# A nanobody against a phage tail assembly protein

The starting design is a 126-residue nanobody that grips its target, a phage tail assembly protein from Enterobacteriaceae, mainly through CDR3. All structures and binding outcomes here come from computation, not measurement.

Target sequence: MESENTIILKKPITAHGEELKELTFREPTGKDIRKNGWPYTMSAGGNIILSGPVIAAYIQDLAGVNPAAVDSMHPTDVNTVGWKIAGFFLVD

Starting design: QVQLVESGGGLVQAGDSLRLSCAASGRTFRIGIIGWFRQALGKEREFVAVIIGKIGSTYYTDSVKGRFTISRDNAKNTVYLQMNSLKPEDTAVYYCARLEFKDGLNLFDPREYDYWGQGTQVTVSS

Structure prediction before any mutation:
Amino acid sequence: MESENTIILKKPITAHGEELKELTFREPTGKDIRKNGWPYTMSAGGNIILSGPVIAAYIQDLAGVNPAAVDSMHPTDVNTVGWKIAGFFLVD
Amino acid sequence: QVQLVESGGGLVQAGDSLRLSCAASGRTFRIGIIGWFRQALGKEREFVAVIIGKIGSTYYTDSVKGRFTISRDNAKNTVYLQMNSLKPEDTAVYYCARLEFKDGLNLFDPREYDYWGQGTQVTVSS
Repeated sequence: MESENTIILKKPITAHGEELKELTFREPTGKDIRKNGWPYTMSAGGNIILSGPVIAAYIQDLAGVNPAAVDSMHPTDVNTVGWKIAGFFLVD
Repeated sequence: QVQLVESGGGLVQAGDSLRLSCAASGRTFRIGIIGWFRQALGKEREFVAVIIGKIGSTYYTDSVKGRFTISRDNAKNTVYLQMNSLKPEDTAVYYCARLEFKDGLNLFDPREYDYWGQGTQVTVSS
């Protein structure tokens, strides 16, 4: 059984010398918001637009991986993870 | 599976206030993203207000800013729309709706919302 905060990667990455096929995210806190800001903005028309650089910072902090590991992620995985991270803020 | 029931509509005079309630129920319910929409006779359904996230961030269409306030009570699974300084232009059927989270969201678009109440009529006479 996988936790609801675990995302299986389309393409494995290497972090801390280990191959990772999935990332597990802790829930963000007020400190994370103070450090990183919000992972999305909202357009005047109501579209939620993910903030790529902020998403990258949240992946590092919430999944406990180094910047090089985040930089190596497949773009599709970043997008999937990005919406998971935004979900912590958009859904109760 | 998820049910939304609006209440609190009625006939009022311009300048009056009304408070609408949206009671949510269902088998496995969390409030999620709840918005209020309205539809005037002969017009398309339009966004009014939405409340999101754990902190309860709120967003409003421009024509109601400063007059309407959306709020929620998580313990009662209920979302409210306090409507002050009502105008004849506010006359419409008011609907609450719930959006299930997904990749790619527009919170103001009624087509994004998965569950709808049956609506409550608000009529504001001049």

Numbering runs sequentially along each chain, without an antibody scheme. In CDR3, F101, D103 and L105 gather around W83 of a target helix. L105 and L107 form backbone hydrogen bonds with target I48 and G46, while N106 bonds to target G45 and N47. L107, F108 and CDR2's Y59 cover target M42. Also in CDR2, G53 pairs with the backbone of target L90, and K54 forms a salt bridge with target E27.

All replacements are in the binder. Each design is built on and compared with the current lead, initially the starting design.

## 1. F101Y + N106H

F101Y + N106H is predicted to bind about as well as the current lead, which stays. Tyrosine keeps phenylalanine's contacts with target W83, G87, L90 and V91 and adds hydrogen bonds to the W83 and G87 backbone. H106 still bonds to target N47 but loses G45 and G46. A gain and a loss may cancel.

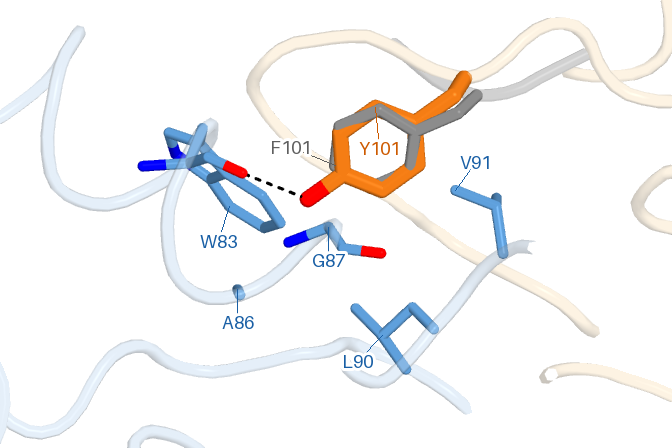
F101Y near target W83, G87, L90 and V91, with the old side chain gray, the new one orange and target residues blue. Here and below, any dashes link polar atoms that lie close in one sampled model; a bond that most other predictions lack is treated as absent in the text.

## 2. F101Y + G104N

With F101Y + G104N, the binder is predicted to bind more tightly and becomes the current lead. Y101 makes the same new hydrogen bonds, this time with N106 intact. N104, like glycine, only grazes target W83, while binder R30 gains a hold on target D92. The tyrosine hydroxyl is a plausible contributor, though neither replacement is tested alone.

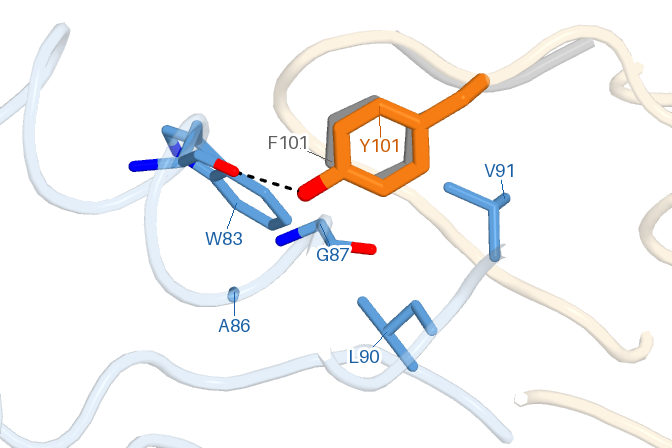
F101Y beside target W83, G87, L90 and V91.

## 3. I55V

Computed for I55V: essentially unaltered binding, so isoleucine stays. This CDR2 residue only brushes target W38, and the shorter valine has no lasting target contact. So marginal a touch apparently contributes little.

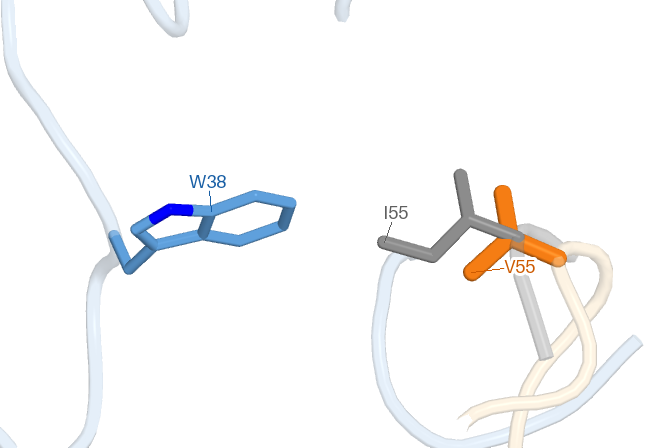
I55V and target W38.

## 4. Y59R + Y101L

Y59R + Y101L lowers predicted affinity and is set aside. R59 still lies against target M42. Leucine at 101 keeps target G87 and L90 but loses W83, V91 and the hydrogen bonds, probably for want of a ring and hydroxyl. Binder K54 also loses its salt bridge, and new contacts with target L90 and D92 apparently do not compensate.

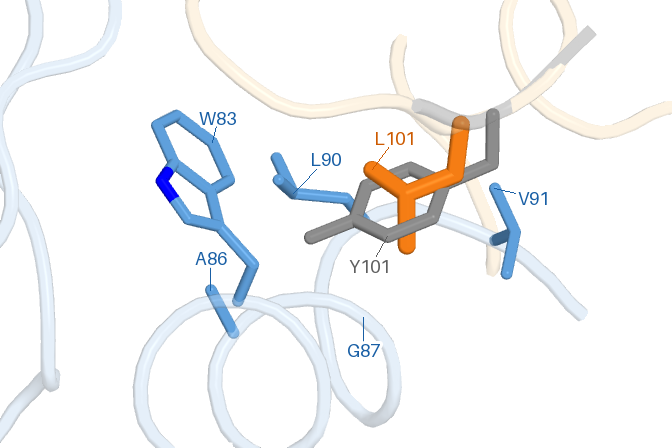
Y101L with target W83, G87, L90 and V91.

## 5. L105I + E112D

There is reason to expect that L105I + E112D makes binding stronger, and both are carried forward. Isoleucine preserves leucine's backbone bond to target I48 and its nonpolar contact with I48 and W83. Neither acid at 112 steadily meets the target. Branching near the backbone may favor an extended CDR3 segment, but the contacts do not explain the gain.

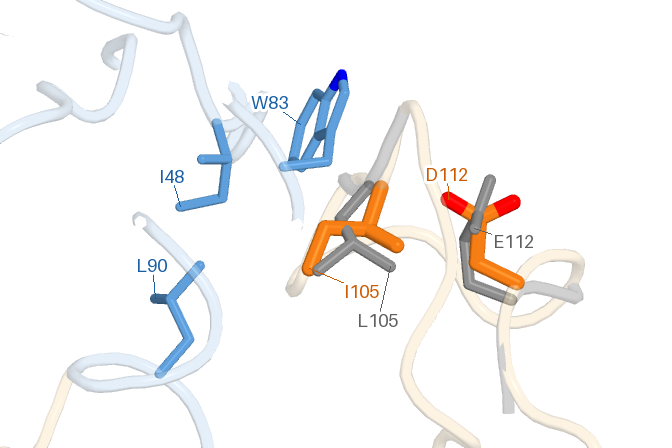
L105I and E112D, shown with target I48, W83 and L90.

## 6. D103L + N104R + I105W

With D103L + N104R + I105W in place, the binder is predicted to fall far short of the current lead. The model cannot place it reliably, so its contacts are unknown. All the old residues lay near target W83. Larger side chains may crowd that surface, but no single replacement can be blamed.

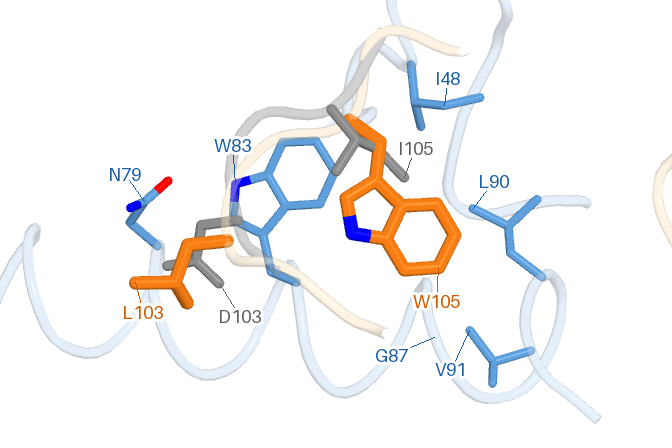
I105W and D103L, shown with target I48, N79 and W83.

## 7. I31L + F108Q

I31L + F108Q is predicted to bind far more loosely, and the current lead stands. F108 covered target M42, G45 and G46, whereas glutamine reaches only G46. A polar amide is probably a poor substitute for a ring against methionine. In CDR1, position 31 goes from no lasting contact to a backbone hydrogen bond with target D92, while binder I33 loses target V91.

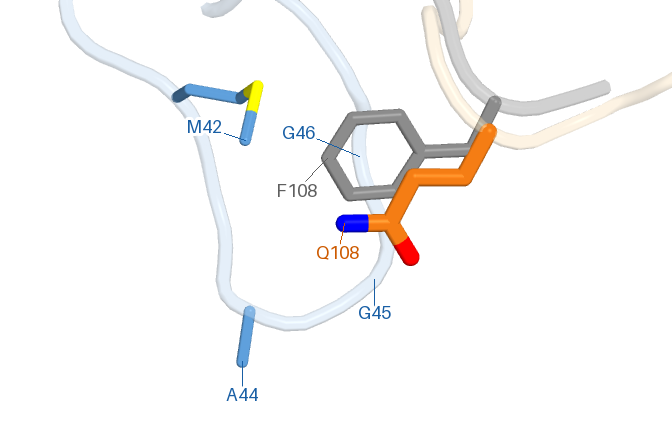
F108Q beside target M42, G45 and G46.

## 8. I31Y + L107I

With I31Y + L107I, the binder is expected to bind much less tightly, so neither is kept. I107 retains target M42 and the backbone bond to G46 but loses I48, suggesting that leucine's shape fits better. Y31 merely skims target V91 and D92. Binder I52 and I55 settle against target L90 and W38 without rescuing the design.

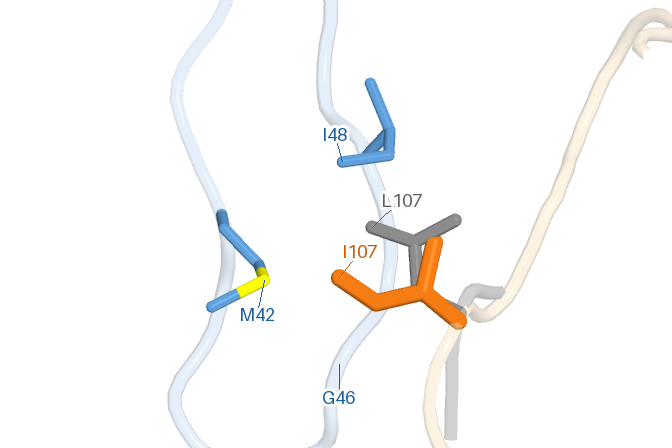
L107I with target M42, G46 and I48.

## 9. I52T

Computed for I52T: tighter binding, making this the current lead. Isoleucine made only glancing contact with target Y40 and L90, whereas threonine rests against L90. Binder I55 now lies against target W38 and F89 as well. The smaller, still branched side chain may let CDR2 seat more closely.

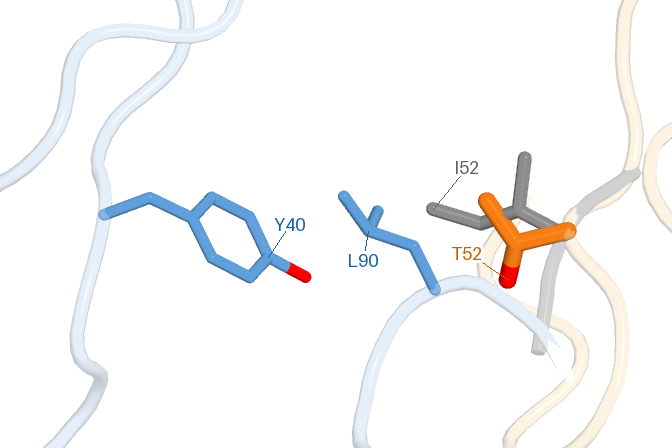
I52T near target Y40 and L90.

## 10. I55Y + F108H

I55Y + F108H reduces predicted affinity and is dropped. Y55 keeps target W38 and F89 and adds the target's I33, while binder K54 loses target D92. H108 hydrogen-bonds to the backbone of target G45 but, like glutamine earlier, gives up M42. That shared loss suggests nonpolar cover matters more here than an extra hydrogen bond.

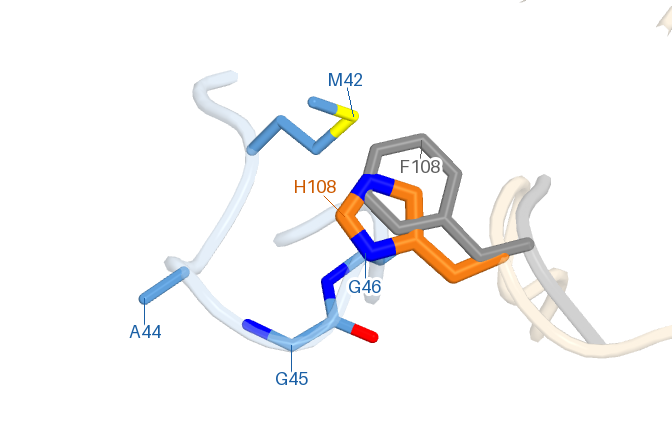
F108H beside target M42, G45 and G46.

## 11. R30M + I33M + N104D

There is reason to expect that R30M + I33M + N104D makes binding far weaker, so the current lead stays. M30 loses arginine's faint contacts with target E4 and D92. M33 keeps target L90 but loses V91, and D104 still only grazes target W83. Poorer packing and a more negative binder facing acidic residues could both contribute.

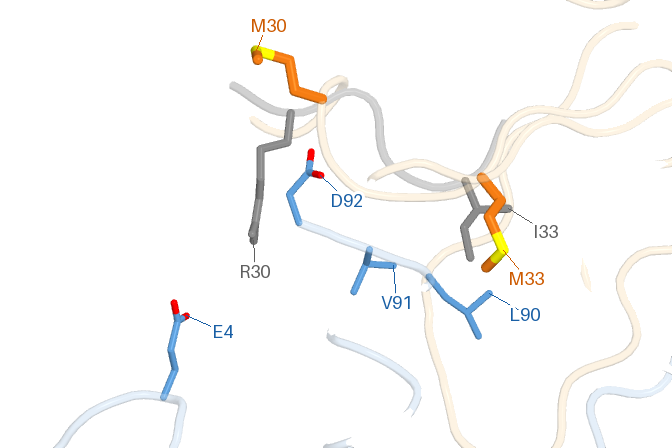
I33M and R30M with target E4, L90, V91 and D92.

## 12. R30Y + T52A + D103S

With R30Y + T52A + D103S in place, the binder is predicted to underperform the current lead. Y30 rests against target D92 but has no positive charge, and S103 keeps target W83. A52 hardly reaches target L90, and binder I55 loses target F89. This partly undoes the seating seen with threonine, suggesting that alanine is too small.

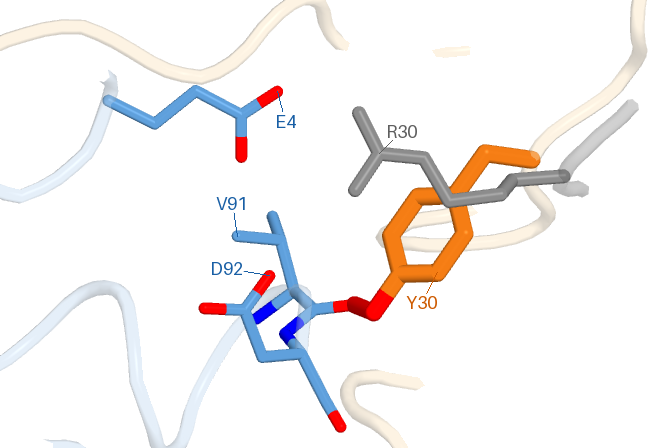
R30Y near target E4, V91 and D92.

## 13. R30K

R30K is predicted to be on par with the current lead and is not adopted here. Lysine forms a salt bridge with target E4, which arginine only brushed. Exposed salt bridges often add little because water competes for both charges, which may apply here.

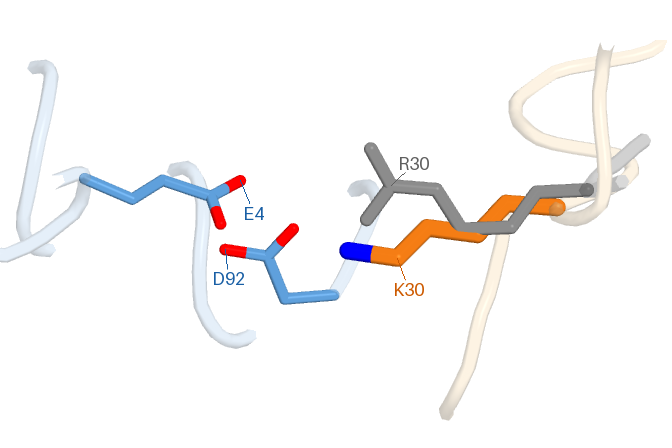
R30K with target E4 and D92.

## 14. K54R

With K54R, the modelled binder holds the target about as tightly, so lysine stays. Arginine keeps the contact with target D92 and adds a backbone hydrogen bond to V91. Either long, basic side chain seems acceptable beside this acidic chain end.

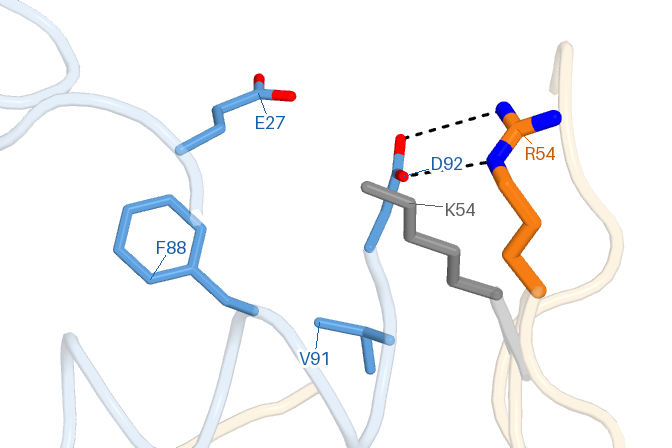
K54R with target E27, V91 and D92.

## 15. R30K + I31L + D103E

Computed for R30K + I31L + D103E: tighter binding, and all are carried forward. Glutamate keeps aspartate's contact with target W83 and, being longer, reaches a hydrogen bond with target N79. K30 lies against target D92, while L31 has no stable target contact. Since R30K alone made little difference, D103E is a plausible but unproven source of the gain. I31L is tolerated here, pointing to F108Q as the main liability in design 7.

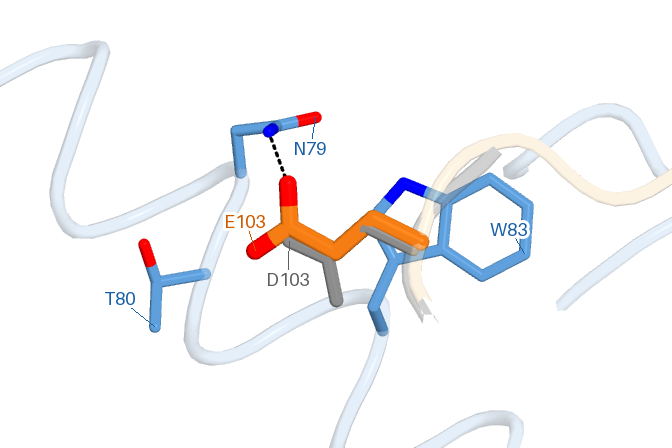
D103E beside target N79, T80 and W83.

## 16. I33G + L107I

I33G + L107I sharply lowers predicted affinity and is not kept. Glycine trades side-chain contact with target V91 for a backbone hydrogen bond. Binder L99 meets target L90 and V91 and K54 bonds to target D92, but Y101 loses target W83 and K30 loses D92. I107 keeps leucine's contacts this time, so the missing side chain at 33 may be responsible, although both designs containing L107I fare poorly.

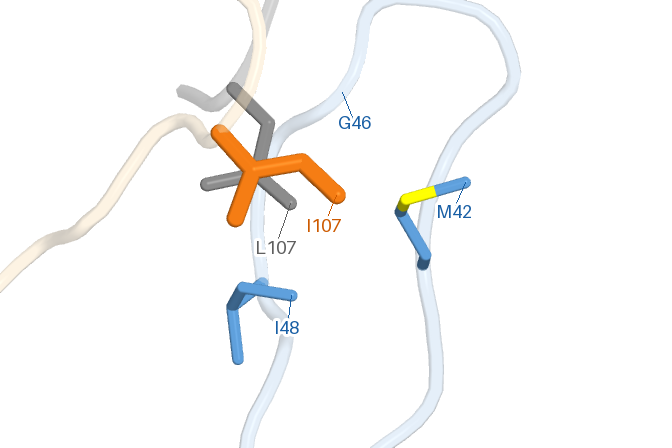
L107I with target M42, G46 and I48.

## The final design

Design 15 is the best overall and is predicted to bind far better than the starting design, with a confidently modelled interface. It carries R30K + I31L + I52T + F101Y + D103E + G104N + L105I + E112D.

Final sequence: QVQLVESGGGLVQAGDSLRLSCAASGRTFKLGIIGWFRQALGKEREFVAVITGKIGSTYYTDSVKGRFTISRDNAKNTVYLQMNSLKPEDTAVYYCARLEYKENINLFDPRDYDYWGQGTQVTVSS

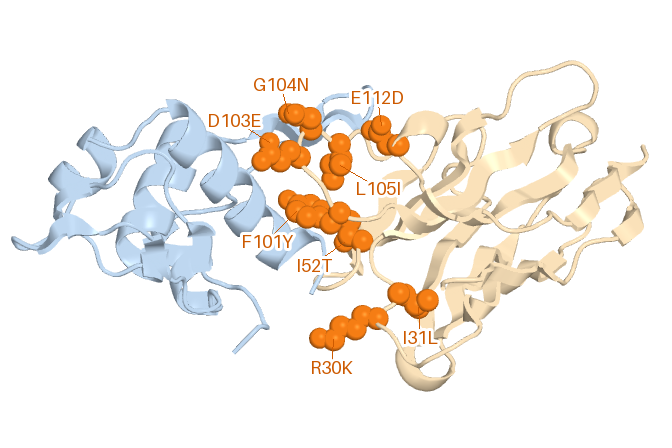
The whole final complex, with the target pale blue, the binder pale orange and side chains that differ from the start as orange spheres.

## What this target wants from a binder

The predictions favor a CDR3 that covers nonpolar surface while hydrogen-bonding to the target backbone. Tyrosine at 101 does both at the W83 helix, with glutamate at 103 reaching target N79. Isoleucine at 105 and leucine at 107 pair with target I48 and G46, asparagine at 106 bonds to G45 and N47, and phenylalanine at 108 joins Y59 over target M42.

Near the target's C-terminus, they favor isoleucine at 33 against V91, threonine at 52 against L90, and the G53 backbone bond. Isoleucine at 55 meets target W38 and F89, and either lysine or arginine suits positions 30 and 54.

The predictions disfavor designs with polar residues at 108, leucine at 101, isoleucine at 107, added bulk across 103 to 105, alanine at 52, or methionine or glycine at 33. These replacements all came in combinations, so each warning is an inference.